The starting design is a 117-residue nanobody that lies against a mostly helical surface of phosphoribosyl-ATP pyrophosphatase from Candidatus Kinetoplastibacterium. All structures and binding effects here are computed predictions, not experimental findings.

Target: MNNDNQKFSILSRLSNILEKRKPTKNSECEKSYVTSLLVKGPDSILKKIGEESTELVMAAKDGLTERIISETADLWFHCLVLLTYYGIRPEDIMHELERREGLSGIEEKENRYKNKDC

Starting design: QVQLQESGGGLVQAGGSLRLSCAASGSTSSIGMMGWYRQAPGKQRELVAVIPGTNIDYADSVKGRFTISRDNAKNTVYLQMDSLRPEDTAVYYCNAARNYFSEEEYWGQGTQVTVSS

Here is the predicted structure of the unmutated complex.
Amino acid sequence: MNNDNQKFSILSRLSNILEKRKPTKNSECEKSYVTSLLVKGPDSILKKIGEESTELVMAAKDGLTERIISETADLWFHCLVLLTYYGIRPEDIMHELERREGLSGIEEKENRYKNKDC
Amino acid sequence: QVQLQESGGGLVQAGGSLRLSCAASGSTSSIGMMGWYRQAPGKQRELVAVIPGTNIDYADSVKGRFTISRDNAKNTVYLQMDSLRPEDTAVYYCNAARNYFSEEEYWGQGTQVTVSS
Repeated sequence: MNNDNQKFSILSRLSNILEKRKPTKNSECEKSYVTSLLVKGPDSILKKIGEESTELVMAAKDGLTERIISETADLWFHCLVLLTYYGIRPEDIMHELERREGLSGIEEKENRYKNKDC
Repeated sequence: QVQLQESGGGLVQAGGSLRLSCAASGSTSSIGMMGWYRQAPGKQRELVAVIPGTNIDYADSVKGRFTISRDNAKNTVYLQMDSLRPEDTAVYYCNAARNYFSEEEYWGQGTQVTVSS
């Protein structure tokens, strides 16, 4: 088990499953929903992301917690399919988010310390 | 285990309609996705329509002409095919799975749809 992926192991595991669903070389056989998206991508995947985003907005406007969860999961799923299409791993996204959290936190502390000295 | 049985295929004139049915039996309580695929002569299998829980998805070539629906009480999925064209000629296969990520998918034996010009 790779310790770098432990805190996001579900997203890594799901991404591994999606990678197995990529079409084989010289084959456009649509043997599953995921494979059909990957064969027809990227426009098919982009359309689904737009649709799921709209459904999430509607669920949030209605205040329906179970629908918000399910529509968010559907959106995240199709985002994972898009990443898989481009050969991007969910760990890459998490590393980018960690970079933003750490850098912003460091800058905020330095600014507070300087203001106190003033 | 899940068994799928398609029915409703046949020969129809272009512009006509057919309704396919697929009844699921066995351990059906875990089925979260059902759909239809087709394979035309000399072509690879392609998705036609799927119900993956909350949203329905159609192949672009059938959108507006085909309608998928599901009766969970009967464990049955339907494909209403209207305005049929000769290029819709194919064996149509029912498919079922637990979810998007399931490696276990179930397939019917297929039903032939032939659309004459």

Numbering is sequential along each chain. The binder's CDR3 rests on a hydrophobic patch formed by target Leu14, Ile17, Leu18 and Phe77, and reaches the basic Lys20 and Arg21. CDR2 faces the target's acidic Glu52 and Asp74, all three CDRs touch target Tyr33, and the framework holds the loop around target Glu30. Each variant is built on the baseline, the best design so far.

Compared with the baseline, the binder carrying G32N, M33A, P52A and T54S shows a large predicted loss of affinity. No reliable pose emerges. Binder Gly32 and Pro52 had no steady contacts, while Met33 lay against target Tyr33 and Thr54 hydrogen-bonded to target Asp74. Trimming the methionine may cost packing, but its effect is not isolated.

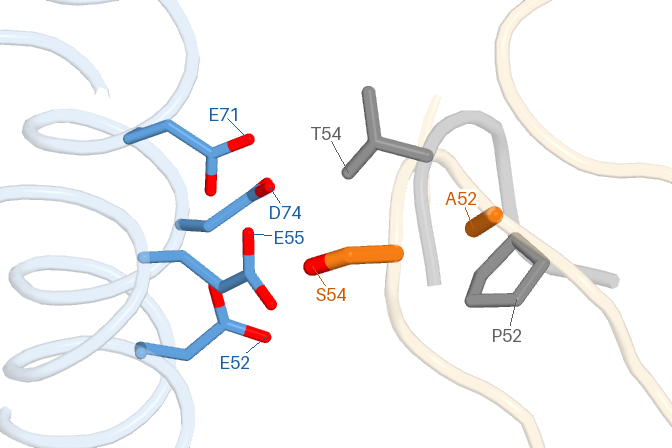
T54S and P52A near target Glu52, Glu55, Glu71 and Asp74, with old side chains gray, new ones orange and target residues blue. Each close-up shows one of several predicted models, with close polar atoms joined by dashes; some don't hold up in repeat predictions, and the text doesn't count them.

With N55L, D57N, Y100H and F101D, the modelled complex seems far more loosely bound. Its pose is uncertain. Leucine cannot keep binder Asn55's hydrogen bond to target Glu52, and aspartate puts a charge where binder Phe101 covered the hydrophobic patch, so either could contribute.

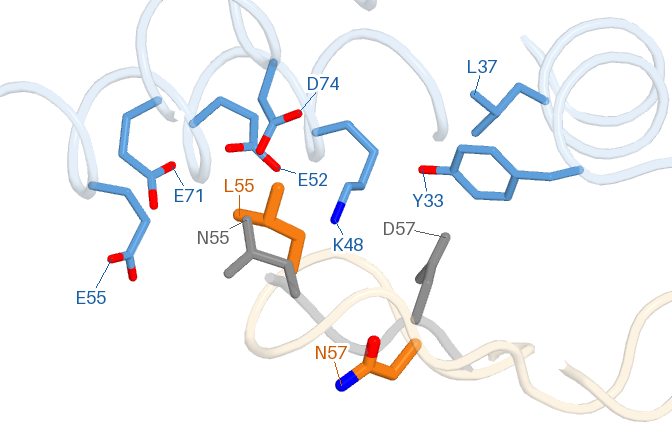
N55L and D57N laid onto the earlier pose, near target Tyr33, Lys48 and Glu52.

Binding-wise, the variant with Y100R and F101Y is predicted to be essentially unchanged. In CDR3, Arg100 trades tyrosine's hydrogen bond to target Asp74 for a salt bridge, keeping target Phe77 but leaving Tyr33. Binder Tyr101 still meets target Leu14 and Phe77, though not Ile17 or Leu18. Gains and losses may cancel, and neither substitution is kept.

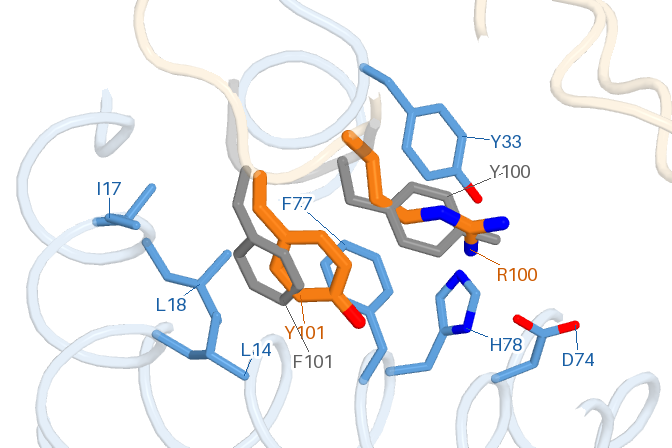
Y100R and F101Y with target Leu14, Tyr33, Asp74 and Phe77.

Applying D57R and S102K yields a much looser predicted binder. It has no dependable pose. Binder Asp57 had rested on target Tyr33, and the backbone of Ser102 had bonded to target Arg21. The new positive charges might be repelled by target Lys48 and Arg21.

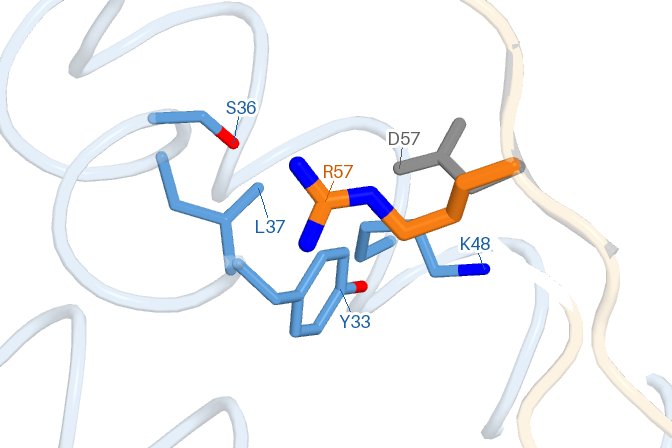
D57R laid onto the earlier pose, near target Tyr33 and Lys48.

In a word, the prediction for D57E is neutral. The longer CDR2 side chain stays on target Tyr33 and gains a salt bridge to Lys48, but approaches the like-charged Glu51, while binder Met33 loses its Tyr33 contact. These effects plausibly offset each other, and the baseline stands.

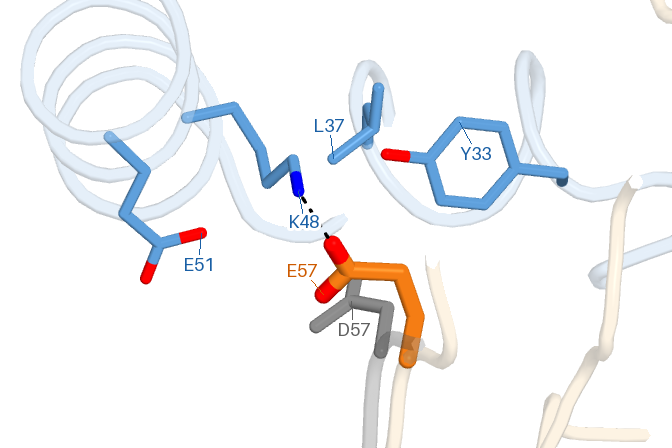
D57E with target Tyr33, Lys48 and Glu51.

Against the baseline, the binder carrying A59P and Y100S shows no real change in predicted affinity. Binder position 59 only grazes target Lys40 either way. Binder Ser100 keeps target Phe77 but gives up Tyr33 and Asp74. Elsewhere, contacts shift: CDR2 gains a hydrogen bond to target Glu51 and loses the one to Glu52. The tyrosine appears replaceable here, but the pair is not adopted.

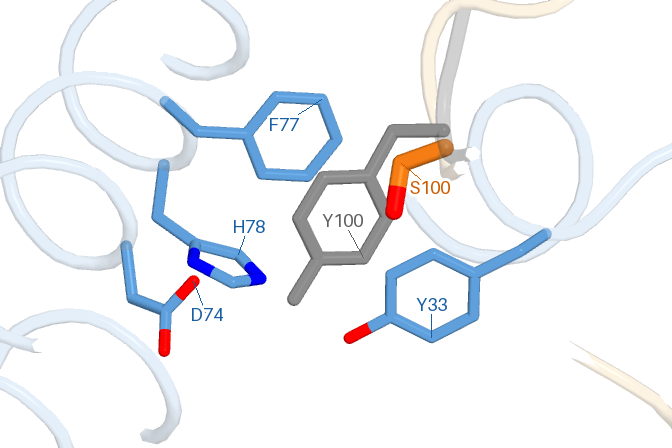
Y100S with target Tyr33, Asp74 and Phe77.

With A59E and F101Y, the modelled complex seems about as tightly bound. Binder Glu59 remains peripheral, and Tyr101 covers target Leu14, Ile17 and Phe77, missing Leu18. Retaining an aromatic ring probably preserves enough packing. The baseline stays.

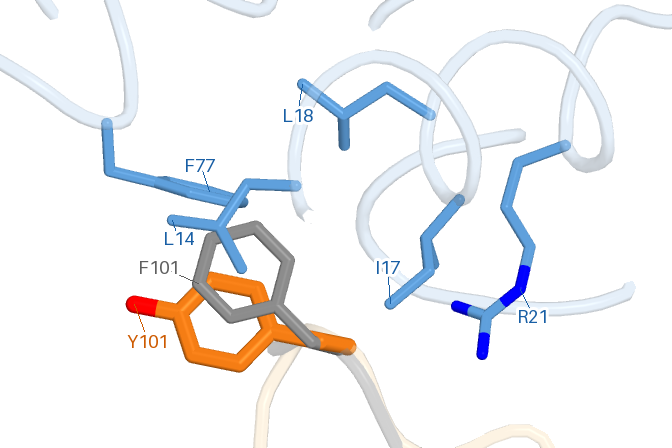
F101Y with target Leu14, Ile17, Leu18 and Phe77.

In predicted binding, the E103D variant is about level with the baseline. The shorter CDR3 acid swaps a salt bridge with target Lys20 for one with Arg21, apparently an even exchange, and is not kept.

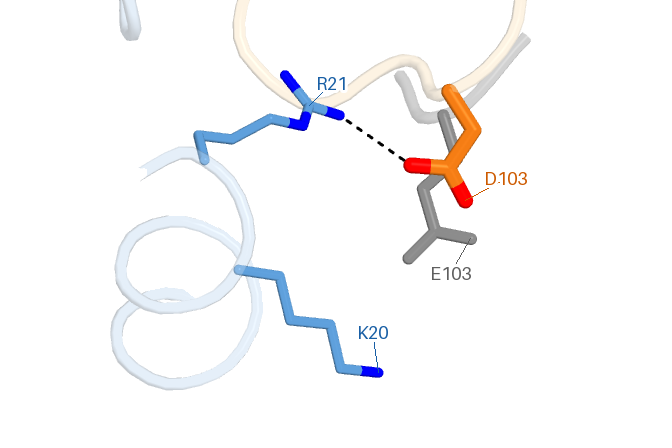
E103D with target Lys20 and Arg21.

D57E, Y100H, F101N and S102D, applied together, yield a far looser predicted binder. It cannot be placed reliably. D57E was neutral alone, so suspicion falls on CDR3, where polar asparagine is a poor substitute for the ring of Phe101 on the hydrophobic patch.

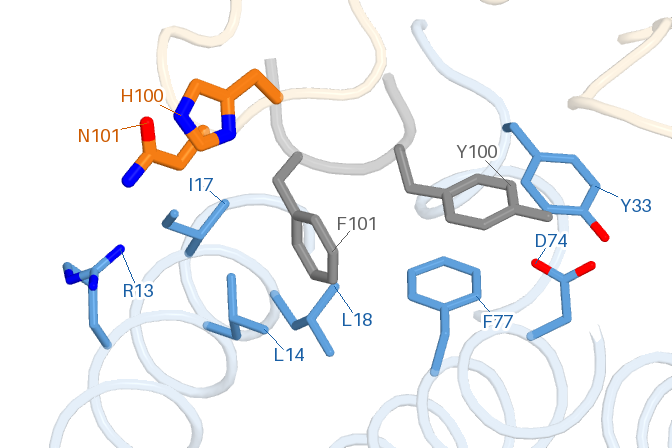
F101N and Y100H laid onto the earlier pose, near target Leu14, Ile17, Tyr33 and Phe77.

Summed up in a word, T54S with N55K is predicted to be better. Binder Ser54 drops threonine's hydrogen bond to target Asp74. However, where Asn55 only hydrogen-bonded to target Glu52, binder Lys55 forms salt bridges with target Glu52, Glu71 and Asp74. A long, positive side chain suits this acidic cluster, although neither substitution is tested alone. Both enter the baseline.

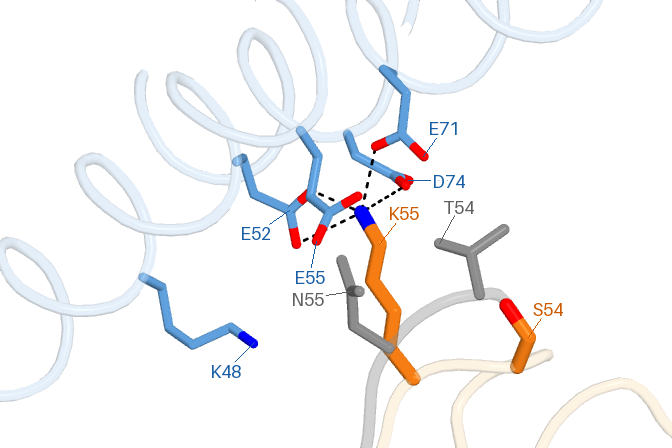
N55K and T54S with target Glu52, Glu71 and Asp74.

Relative to the new baseline, the binder carrying V50M, D57G, Y100W and F101L shows a steep loss of predicted affinity. No trustworthy pose remains. Binder Val50, Asp57 and Tyr100 all leaned on target Tyr33, and Phe101 on the hydrophobic patch, so both regions may be disturbed at once.

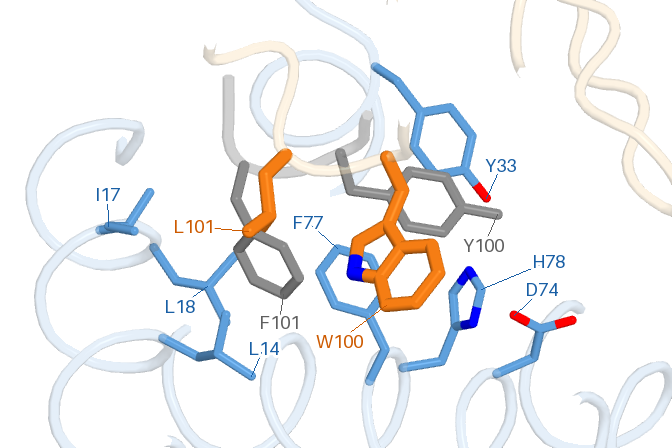
F101L and Y100W with target Leu14, Leu18, Tyr33 and Phe77.

With E103L, the modelled complex seems more tightly bound. In this baseline, binder Glu103 only brushes target Lys20 and Arg21. Leucine settles against both and against target Ile17, and binder Glu105 gains packing on Arg21. Lysine and arginine have long hydrocarbon stems, which probably offer leucine a nonpolar surface. E103L is carried forward.

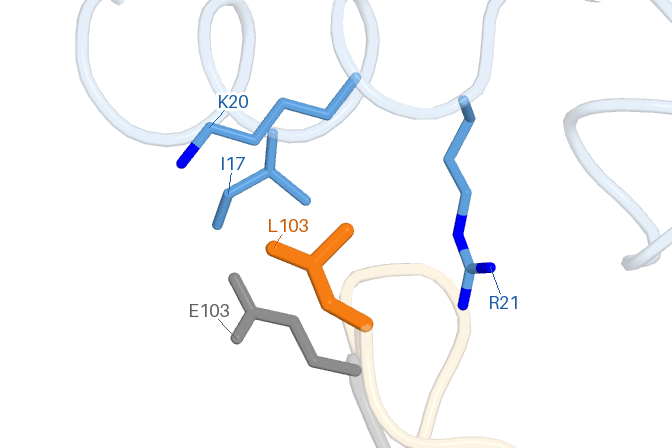
E103L with target Ile17, Lys20 and Arg21.

As for binding, the E105K variant is predicted to be severely impaired. Glu105 in CDR3 had formed a salt bridge with target Arg21. Reversing the charge likely turns attraction into repulsion, and no convincing pose is found.

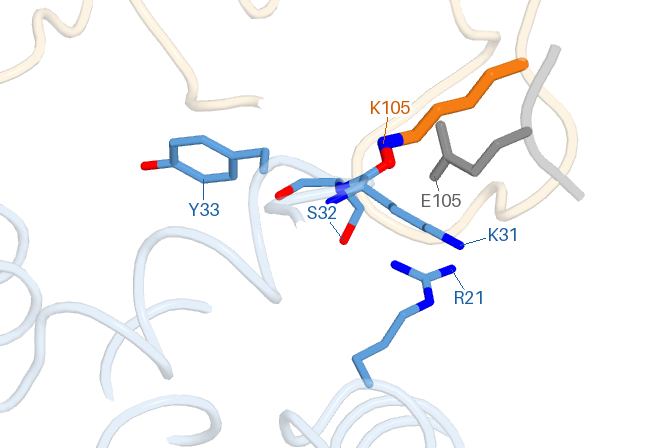
E105K with target Arg21, Lys31 and Ser32.

Introducing V50F and L103W yields a much weaker predicted binder. Binder Phe50 touches target Tyr33 as valine did, while Trp103 keeps target Lys20 and Arg21 but loses Ile17. Binder Glu105 shifts its packing from target Arg21 to Ser32. The bulkier rings may fit poorly, though these modest changes do not fully explain so large a drop.

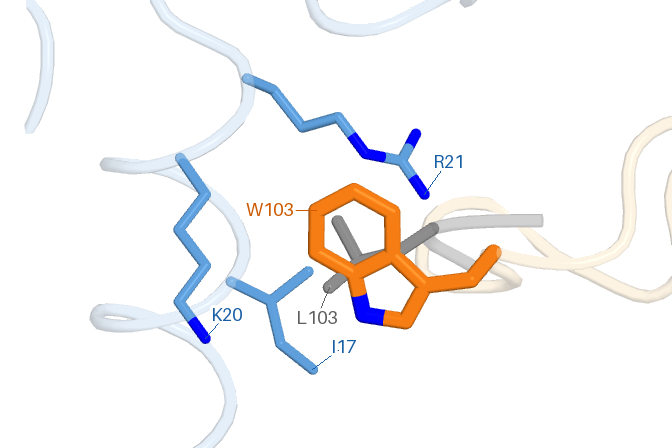
L103W with target Ile17, Lys20 and Arg21.

In short, the prediction for Y100D is far worse. Binder Asp100 retains target Phe77 but loses tyrosine's contact with Tyr33, and binder Glu105 no longer lies against target Arg21. A short acid may be uncomfortable near target Asp74, but the contacts leave the cause open.

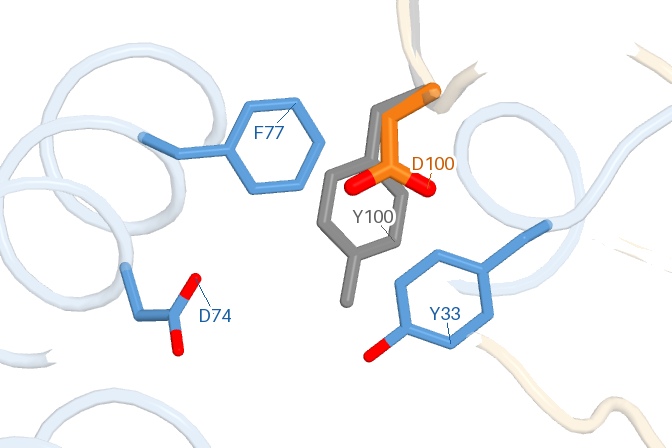
Y100D with target Tyr33, Asp74 and Phe77.

Compared with the baseline, the binder carrying G32N, P52G, A97Q and Y100E shows a gain in predicted affinity. Binder positions 32 and 52 still make no steady contact, while Gln97 now skims target Arg21, Ser32 and Tyr33. Binder Glu100, like the aspartate before it, keeps target Phe77 and loses Tyr33, and it sits near the like-charged Asp74. These contacts do not explain the gain, which might involve loop shape. All four substitutions join the baseline.

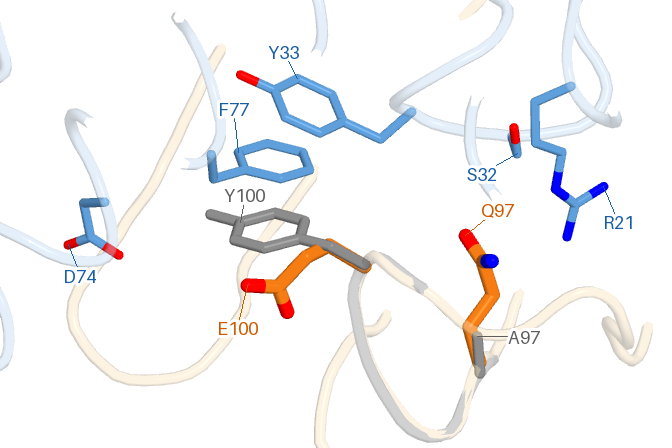
Y100E and A97Q with target Arg21, Tyr33, Asp74 and Phe77.

With A59S, Q97L, F101L and S102N, the modelled complex seems much more loosely bound. Its arrangement is unresolved. Binder Ala59 and Gln97 had only glancing contacts, whereas Phe101 covered the hydrophobic patch and the Ser102 backbone bonded to target Arg21. Disturbing that stretch of CDR3 is a plausible cause.

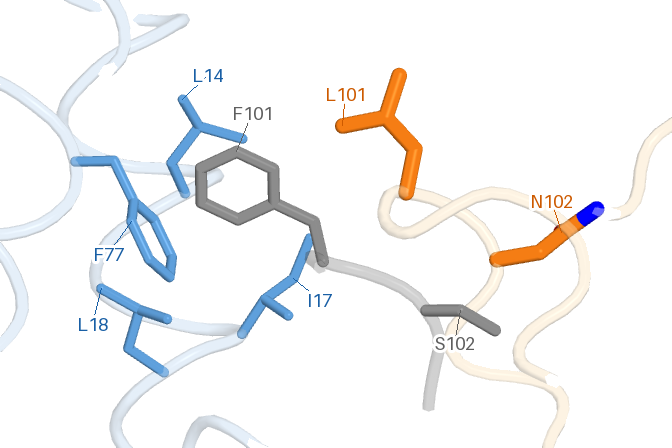
F101L and S102N laid onto the earlier pose, near target Leu14, Ile17, Leu18 and Phe77.

Binding-wise, the variant with I56L, N95L, F101D and E105I is predicted to be heavily impaired. It too lacks a reliable pose. Binder Ile56 and Asn95 were marginal to the interface, but Asp101 would bring charge to the hydrophobic patch, and Ile105 cannot form the salt bridge to target Arg21.

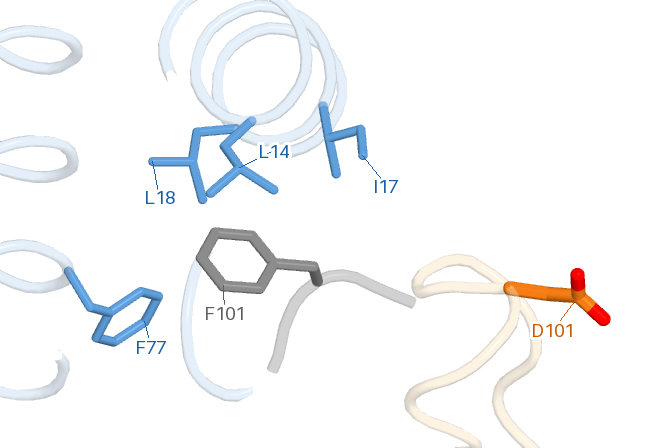
F101D laid onto the earlier pose, near target Leu14, Ile17, Leu18 and Phe77.

The best design carries G32N, P52G, T54S, N55K, A97Q, Y100E and E103L. It is predicted to bind far better than the start, with moderate confidence in the modelled interface.

Final design: QVQLQESGGGLVQAGGSLRLSCAASGSTSSINMMGWYRQAPGKQRELVAVIGGSKIDYADSVKGRFTISRDNAKNTVYLQMDSLRPEDTAVYYCNAQRNEFSLEEYWGQGTQVTVSS

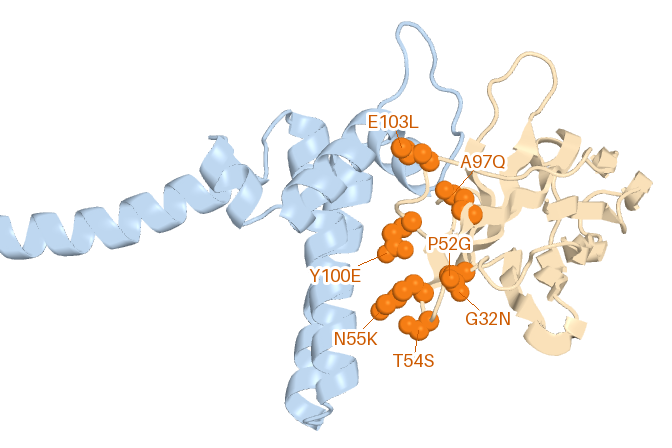
The final complex, with the target pale blue, the binder pale orange and side chains that differ from the start as orange spheres.

For this target, the predictions favor an aromatic ring at binder position 101, over target Leu14, Ile17, Leu18 and Phe77. They also favor leucine at 103 against target Ile17, Lys20 and Arg21, glutamate at 105 paired with Arg21, and lysine at 55 (tested with Ser54) among target Glu52, Glu71 and Asp74. Binder Met33, Val50 and Asp57 remain around target Tyr33, and the framework still holds the Glu30 loop. Binder position 100 accepts several side chains that touch target Phe77, depending on the accompanying substitutions.

The clearest things to avoid in the binder are lysine at 105 and aspartate at 100. Nonaromatic residues at 101, replacements of Ser102 and bulky rings at 50 and 103 also accompany large predicted losses, though only ever in combined substitutions.